The starting design was an antibody Fv directed at an FeS cluster biogenesis domain-containing protein from Thermoactinomycetaceae. It sat against a target strand and neighbouring loops, with the light chain supplying most of the contact. All structures and binding effects described here, however plausible, are predictions rather than measurements.

Target sequence: MEIQVTGPAAKALRSKQGSETVAWRLAAVHAGCGCGEDLLFEMERDHPRPDDVWLKAEGIPFLIDPHSRSYLDRKLVVDYCEERGTFTLKSDSQIYRSHIRL

Starting design, numbered sequentially along each chain: VH: EVQLQQSGAELVRAGSSVKMSCKASGYTHTSPIENWVKQRPGQGLEWIGYINTDTGKMKYNEKFKGKTTLTVDKSSSTAYMQLRSLTSEDSAVYFCARHPNEDNPSQFQYWGQGTTLTVSS VL: DISMTQGTSSLSARLGDRVTISCRASQDVGFEVNWYQQKPDGTVSLLIYYLAIRTSGVPSRFSGSGSGTDYSLTISTLEQEDIATYFCQQGHDDDPTFGGGTKLEIK

Predicted structure:
């Protein structure tokens, strides 16, 4: 499994980190009311857990649990729009979530 | 579960070479990267390098380049470490070790029992 | 290379004591600190990985913590079987390095 972090995204994530030890969890979370919807994809601060996939790009660590891994492509991209101040999590084939504010 | 079986203790003369082995057996979903670690008597642990047992790709700690040659026999799943031009500084226990899997290359989860090398003058 | 320094090479404690073993890195290594136990017979095993996760089968009396460049391994209630040498290790860069070890003895 691979992750790419664009230059702007790396700069923004380092700014959001501050002085604390941080890893960014990429998670697929069930958000529906039980009607067969909908994965919501999140990017949040977390600590490593057993069985996490550990990924690192631009010196920034990312965590993916086994459940969320099954919903994500092998190659991920974290991008940042400086104008909007928001992140996008995507792959070559799909956008998992845009307009992420940390 | 992976088990790492190392070759037996060696007593060799200074100036000669030695080749020791590490054979992996058991469950094979672990990382194919075979690491080697040196421990001199009463001292800490020192990473020597690795060889990927599937591809033969290797990396050496710069300190051990020229002293050490890592090889693999893919047919037997056995990694080898050769030390050349032996001196008393090479007297140590040598471990092989593996990561848990390819996605977690930070830690050494599986360790061999160690091979003791004694270099005599 | 990132250096790992264990300032105490030998430590004596009584059964039931709380024991803390320290390790300092030459730079911040985040979560990428691991701890190993070497028994007197020479057997090495992974105790703690990614700063604070216990390897399966490791008793809950062992814990890891740290931030910045300062890391520690704690044994909450020392037992006879905990006689060993303990090593920290960074996995932050491509060249893993170990601390010098702390030999733990029961007095």
């Amino acid at each position: 499994m691979e992750i790419q972090v664009t230059g702007p995204a790396a700069k923004a994530l380092r700014s959001k980190q501050g002085s604390e030890t941080v890893a960014w969890r990429l998670a697929a979370v069930h958000a529906g009311c039980g009607c067969g919807e909908d994965l919501l994809f999140e990017m949040e601060r977390d600590h490593p857990r057993p069985d996490d996939v550990w990924l690192k790009a631009e010196g920034i660590p990312f965590l993916i649990d086994p459940h969320s891994r099954s919903y994500l492509d092998r190659k991920l991209v974290v991008d940042y729009c400086e104008e909007r101040g928001t992140f996008t999590l995507k792959s070559d084939s799909q956008i998992y979530r845009s307009h992420i504010r940390l | 579960e992976v088990q790492l079986q190392q070759s037996g203790a060696e007593l060799v003369r200074a100036g000669s070479s030695v080749k020791m082995s590490c054979k992996a057996s058991g469950y094979t979903h672990t990382s194919p990267i075979e690491n080697w670690v040196k421990q001199r008597p009463g001292q800490g642990l020192e990473w020597i390098g690795y060889i990927n047992t599937d591809t033969g790709k290797m990396k050496y700690n710069e300190k051990f380049k020229g002293k050490t040659t890592l090889t693999v026999d893919k047919s037997s799943s056995t990694a080898y470490m050769q030390l050349r031009s032996l001196t008393s500084e090479d007297s140590a226990v040598y471990f092989c070790a593996r990561h848990p899997n390819e996605d977690n290359p930070s830690q050494f989860q599986y360790w061999g029992q160690g091979t003791t090398l004694t270099v005599s003058s | 290379d990132i250096s790992m320094t264990q300032g105490t090479s030998s430590l004596s404690a009584r059964l039931g004591d709380r024991v803390t073993i320290s390790c300092r890195a030459s730079q911040d290594v985040g979560f990428e600190v691991n701890w190993y136990q070497q028994k007197p017979d020479g057997t090495v095993s992974l105790l703690i990985y990614y700063l604070a996760i216990r390897t399966s089968g490791v008793p809950s009396r062992f814990s890891g913590s740290g931030s910045g460049t300062d890391y520690s391994l704690t044994i909450s209630t020392l037992e006879q079987e905990d006689i060993a040498t303990y090593f920290c290790q960074q996995g932050h860069d491509d060249d893993p390095t170990f601390g010098g070890g702390t030999k733990l003895e029961i007095k």

Light-chain Phe31, Glu32 and Tyr50 gathered around the target's Trp54, while light-chain Ile53 lay along the target loop from Pro48 to Pro50. Light-chain Glu32 and His92 held target Lys56. From CDR-H3, heavy-chain Asp103 formed a salt bridge with target Arg69, on a helix, and heavy-chain Asn104 hydrogen-bonded to the backbone of target Asp52.

The first trial put tyrosine in place of light-chain Gly30, which grazed target Thr21. Once this mutation was introduced, the Fv became a far weaker binder in the prediction. The ring packed on Thr21, but the pose shifted and heavy-chain Asp103 and Asn104 lost their contacts, suggesting that the bulk was accommodated at the heavy chain's expense.

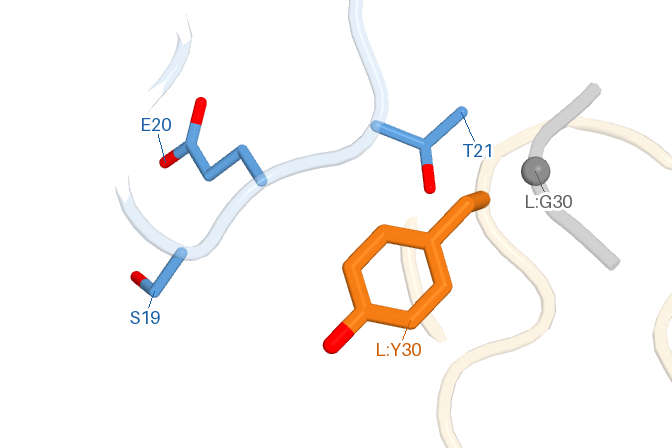
Tyrosine (orange) in place of light-chain Gly30 (gray), with target Ser19, Glu20 and Thr21 (blue). Dashes in these pictures mark polar contacts in a single prediction; the text goes by what most predictions agree on, which may be fewer bonds.

Trial 2 combined arginine in place of heavy-chain Asp103, the partner of target Val53 and Arg69, with tyrosine in place of light-chain Asp28 and leucine in place of light-chain Gly30, both at the fringe of target Thr21. Swapping these in was predicted to leave a much weaker binder. No reliable pose emerged. Repulsion from Arg69 was plausible, but could not be separated from the added light-chain bulk.

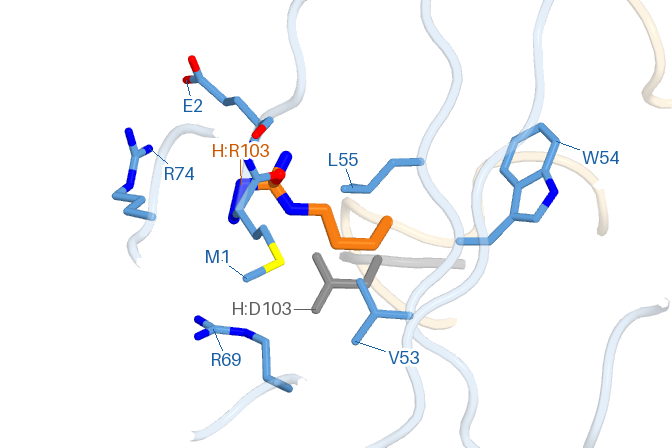
Arginine in place of heavy-chain Asp103, with target Val53, Trp54 and Arg69.

Trial 3 placed valine at light-chain Gly30, valine at light-chain Glu32 and aspartate at light-chain Tyr50. Glu32 had touched target Trp54 and Lys56, and Tyr50 target Pro48 and Trp54. Predicted binding held steady against the running best, still the starting design. The Lys56 salt bridge and some heavy-chain contacts disappeared, but Asp50 hydrogen-bonded to Trp54 and Val30 packed on target Thr21 and Pro61. Gains apparently balanced losses, and the mutations were not kept.

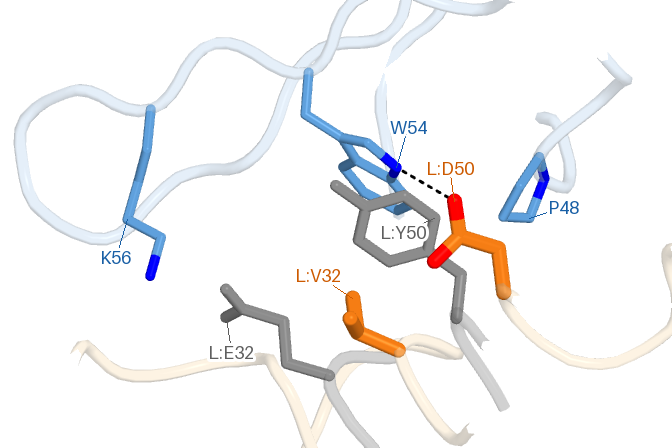
Aspartate and valine in place of light-chain Tyr50 and Glu32, with target Pro48, Trp54 and Lys56.

Trial 4 put proline in place of heavy-chain Thr53 and leucine in place of both light-chain Val33 and Ile53. Only Ile53 had steadily touched the target, along Pro48, Arg49 and Pro50. With these mutations, the Fv was expected to bind much as before. Leu53 covered the same loop, as suited a similar aliphatic side chain, while heavy-chain Asn104 lost its hydrogen bond. The running best stood.

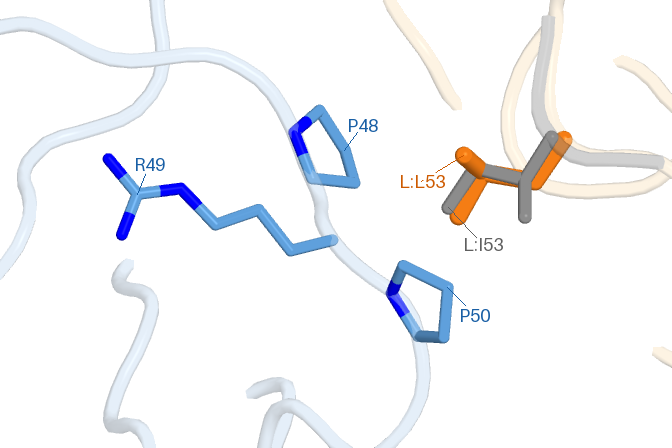
Leucine in place of light-chain Ile53, with target Pro48, Arg49 and Pro50.

Trial 5 repeated the leucines in place of light-chain Val33 and Ile53 and added leucine in place of light-chain Arg54, which had no steady target contact. The model suggested that this set enhanced recognition, and it became the running best. The contacts were essentially unchanged and did not explain the gain. Comparison with trial 4 hinted at Leu54, but the heavy-chain proline was also absent, so credit remained uncertain.

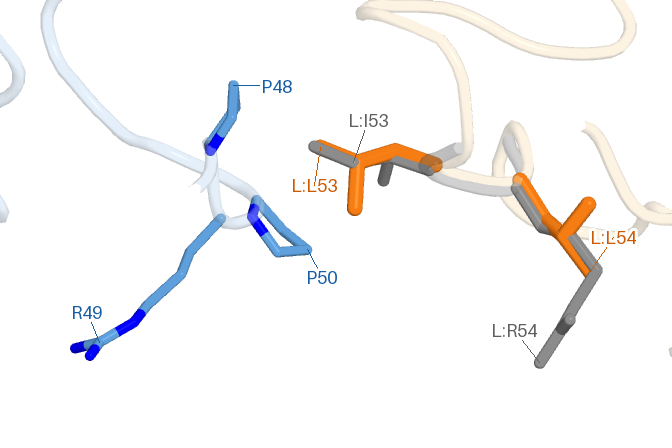
Leucines in place of light-chain Ile53 and Arg54, with target Pro48, Arg49 and Pro50.

Trial 6 tested phenylalanine in place of light-chain Tyr50, which rested on target Pro48 and Trp54. Once the hydroxyl was removed, the modelled Fv bound neither more nor less tightly. The ring kept both contacts, implying that the hydroxyl contributed little. Tyrosine was retained.

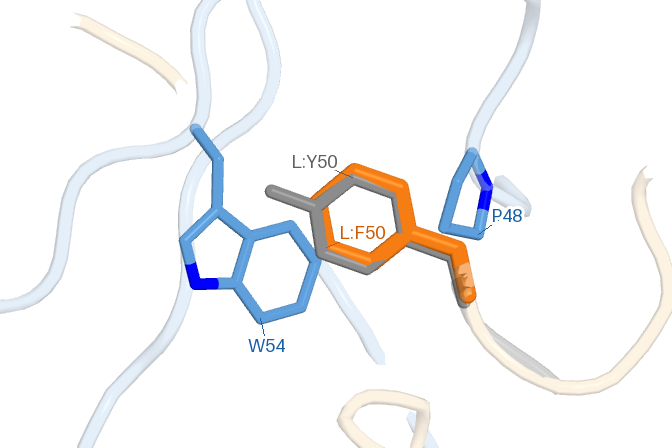
Phenylalanine in place of light-chain Tyr50, with target Pro48 and Trp54.

Trial 7 put tryptophan in place of that same Tyr50, valine in place of light-chain Tyr49, a framework residue brushing target Pro50, and glutamine in place of light-chain His92, whose backbone bonded to target Lys56. Swapping these in left a far weaker predicted binder. The Fv adopted a different pose, with Trp50 on target Trp54, Pro61 and Leu63, and Gln92 out of contact. The larger ring may have fitted poorly beside target Pro48, though no mutation was isolated.

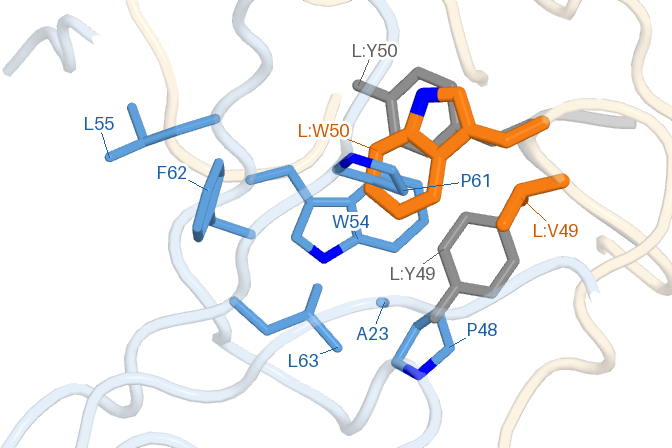
Tryptophan and valine in place of light-chain Tyr50 and Tyr49, overlaid in the variant's pose, with target Pro48, Trp54, Pro61 and Leu63.

Trial 8 introduced arginine in place of light-chain Phe31, isoleucine in place of light-chain Tyr49 and tyrosine in place of light-chain Leu53. Phe31 had nestled among target Thr21, Val22, Ala23, His47, Pro48 and Trp54, while the other two bordered target Pro50. Predicted binding deteriorated sharply against the running best. The model could not place the Fv with confidence. Putting a charge into Phe31's largely nonpolar niche was a likely, though unproven, cause.

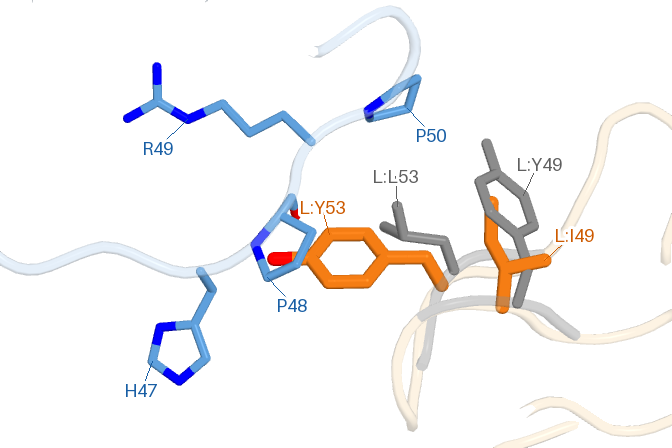
Tyrosine and isoleucine in place of light-chain Leu53 and Tyr49, overlaid on the earlier pose, with target His47 through Pro50.

Trial 9 put glycine in place of heavy-chain Asp103, which in the running best touched target Val53 and shared a backbone hydrogen bond with target Trp54. With glycine, the Fv was predicted to bind more avidly, and this became the running best. Gly103 itself made only glancing contact, but heavy-chain Glu102 now packed on Val53 and formed a salt bridge with target Arg69. Heavy-chain Asn104 left target Asp52 for the backbone of Trp54 and Lys56. Glycine's flexibility probably let the loop settle where its neighbours could engage.

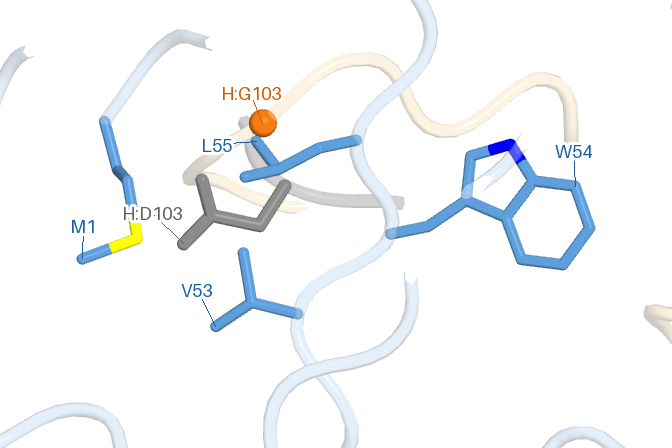
Glycine in place of heavy-chain Asp103, with target Met1, Val53, Trp54 and Leu55.

Trial 10 tried proline in place of heavy-chain Glu102, the new partner of target Val53 and Arg69. The model suggested that this severely hindered recognition. Proline made no lasting contact, and heavy-chain Asn104 lost its hydrogen bonds to the strand. Removing the charge and stiffening the backbone probably both contributed.

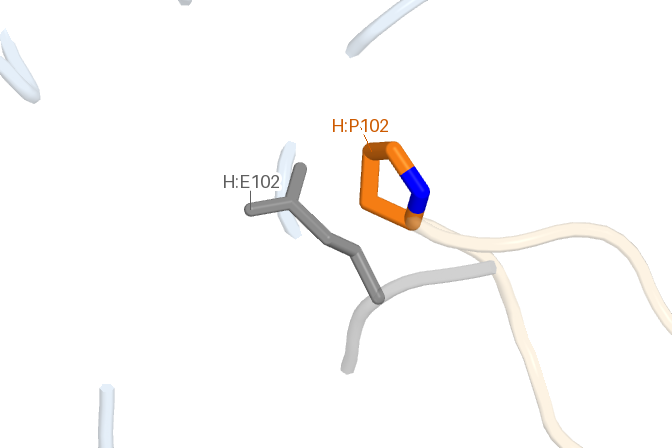
Proline in place of heavy-chain Glu102, overlaid in the variant's pose, with no target residue near enough to draw.

Trial 11 restored aspartate in place of heavy-chain Gly103, with tryptophan in place of light-chain Asp28 and valine in place of light-chain Glu32. The first two had only skimmed the target, whereas Glu32 paired with target Lys56. Once these were introduced, the Fv became a much weaker predicted binder. No dependable pose was found. Aspartate and valine had each been accommodated earlier, so the tryptophan or the combination may have been responsible.

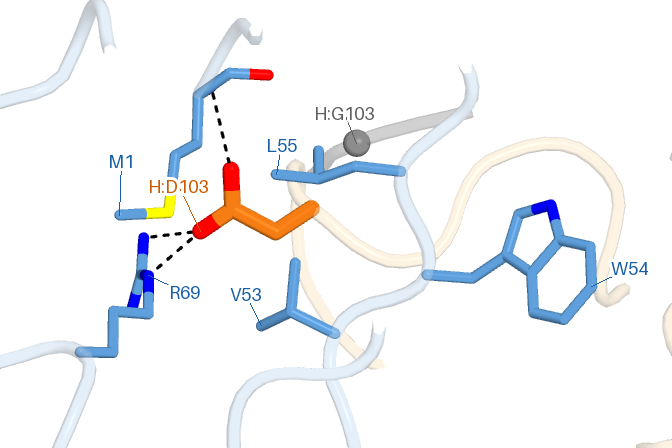
Aspartate in place of heavy-chain Gly103, with target Val53, Trp54 and Arg69.

Trial 12 put tyrosine in place of light-chain His92, which hydrogen-bonded through its backbone to target Lys56. Swapping in tyrosine was expected to leave a weaker binder. The bond survived, so the contacts offered no explanation.

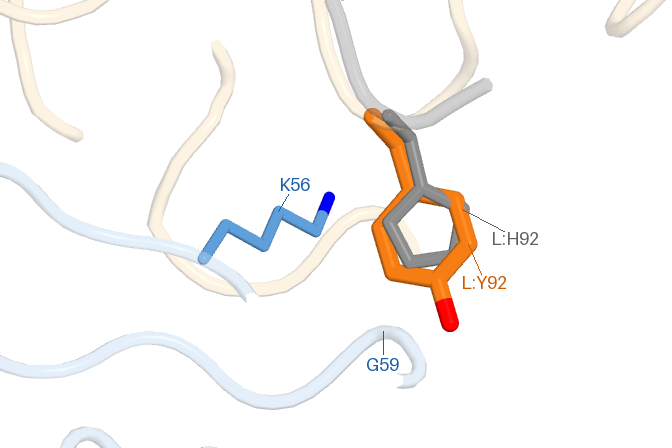
Tyrosine in place of light-chain His92, with target Lys56 and Gly59.

Trial 13 tested methionine in place of heavy-chain Asn104, which bonded to the backbone of target Trp54 and Lys56. Computed binding deteriorated relative to the running best. Methionine merely packed on Trp54, while heavy-chain Glu102 took over the backbone bond and no longer packed on target Arg69. The strand's polar edge seemed better served by an amide than by a nonpolar side chain.

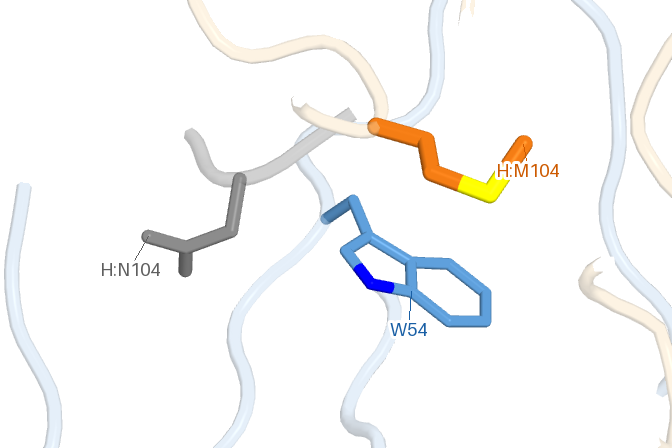
Methionine in place of heavy-chain Asn104, overlaid in the variant's pose, with target Trp54.

Trial 14 combined leucine in place of heavy-chain Gly103, which skimmed the strand, with proline in place of light-chain Glu32 and valine in place of light-chain Tyr50, both neighbours of target Trp54. With these, the Fv was predicted to bind far less avidly. Leu103 packed on target Met1 and Val53, but heavy-chain Glu102 lost its contacts. Pro32 gave up target Lys56, and Val50 no longer reached Trp54. The new packing apparently could not repay these combined losses.

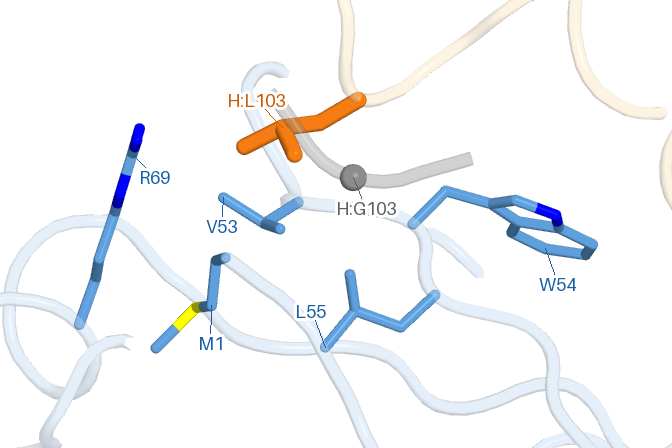
Leucine in place of heavy-chain Gly103, with target Met1, Val53 and Arg69.

Trial 15 put isoleucine in place of heavy-chain Pro105, leucine in place of light-chain Phe31 and threonine in place of light-chain Glu32. All three had touched target Trp54, the proline only faintly. The model suggested that they hindered recognition. Ile105 packed on Trp54 and Lys56, but Leu31 missed target Ala23 and His47, and Thr32 lost the salt bridge. The smaller light-chain residues may have cost more than isoleucine added.

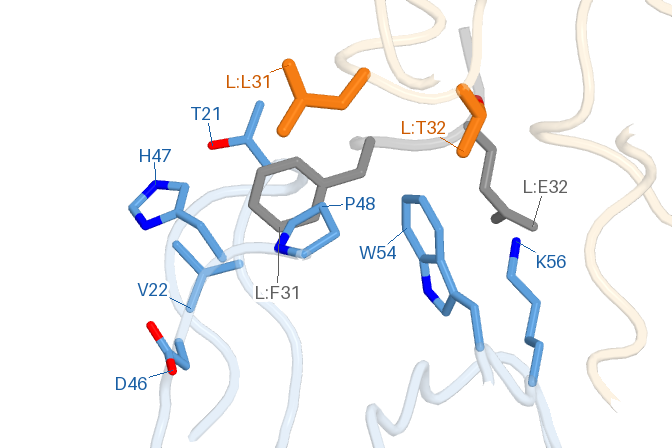
Leucine and threonine in place of light-chain Phe31 and Glu32, with target Thr21, His47, Pro48, Trp54 and Lys56.

Trial 16 tested tyrosine alone in place of light-chain Glu32, which lay against target Trp54 and paired with Lys56. Once it was introduced, the modelled Fv became a far weaker binder. Its pose was uncertain. Since valine had been tolerated here in trial 3, albeit alongside other mutations, crowding by the ring probably mattered in addition to the lost charge.

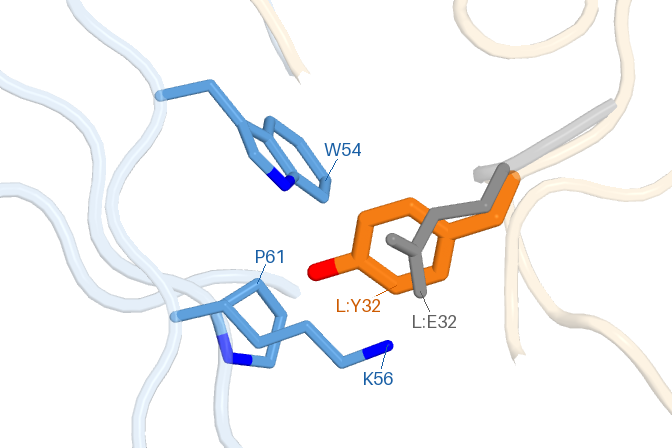
Tyrosine in place of light-chain Glu32, overlaid on the earlier pose, with target Trp54, Lys56 and Pro61.

Trial 17 put valine in place of light-chain Phe31, which spanned target Thr21, Ala23, His47, Pro48 and Trp54. Swapping in valine left a much weaker predicted binder. It touched target Val22, Pro48 and Trp54 but missed the rest, suggesting that this niche needed the breadth of an aromatic ring.

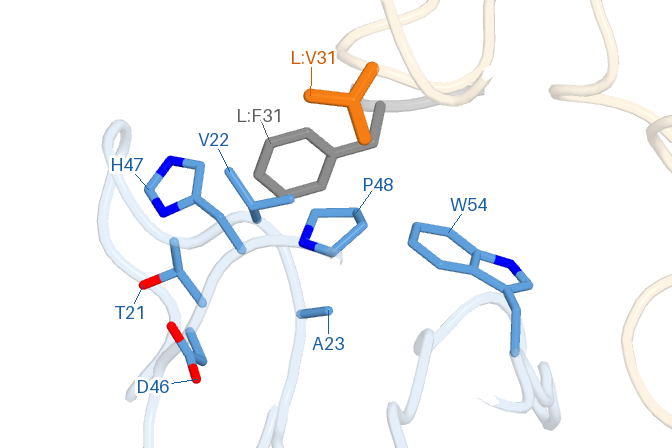
Valine in place of light-chain Phe31, with target Thr21, Val22, Ala23, His47, Pro48 and Trp54.

The best design overall was that of trial 9, carrying heavy-chain Gly103 and light-chain Leu33, Leu53 and Leu54. Its interface was confidently modelled, and it was predicted to bind better than the start.

Final design: VH: EVQLQQSGAELVRAGSSVKMSCKASGYTHTSPIENWVKQRPGQGLEWIGYINTDTGKMKYNEKFKGKTTLTVDKSSSTAYMQLRSLTSEDSAVYFCARHPNEGNPSQFQYWGQGTTLTVSS VL: DISMTQGTSSLSARLGDRVTISCRASQDVGFELNWYQQKPDGTVSLLIYYLALLTSGVPSRFSGSGSGTDYSLTISTLEQEDIATYFCQQGHDDDPTFGGGTKLEIK

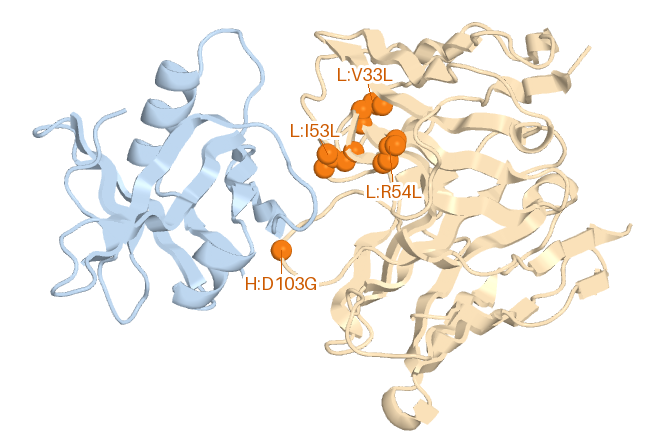
The final complex, with the target in pale blue, the Fv in pale orange and side chains that differ from the start as orange spheres.

The predictions favored nonpolar packing around target Trp54 and Pro48, flanked by acidic residues. On the light chain, this meant phenylalanine at 31, tyrosine or phenylalanine at 50, leucine or isoleucine at 53, and glutamate at 32 with histidine at 92 facing target Lys56. On the heavy chain, they favored glutamate at 102 for target Arg69, glycine at 103 for loop freedom, and asparagine at 104 for the strand's backbone. They disfavored shrinking light-chain Phe31, tyrosine at light-chain 30, 32 or 92, proline at heavy-chain 102 and methionine at heavy-chain 104. Added bulk was generally a poor trade when it displaced established contacts.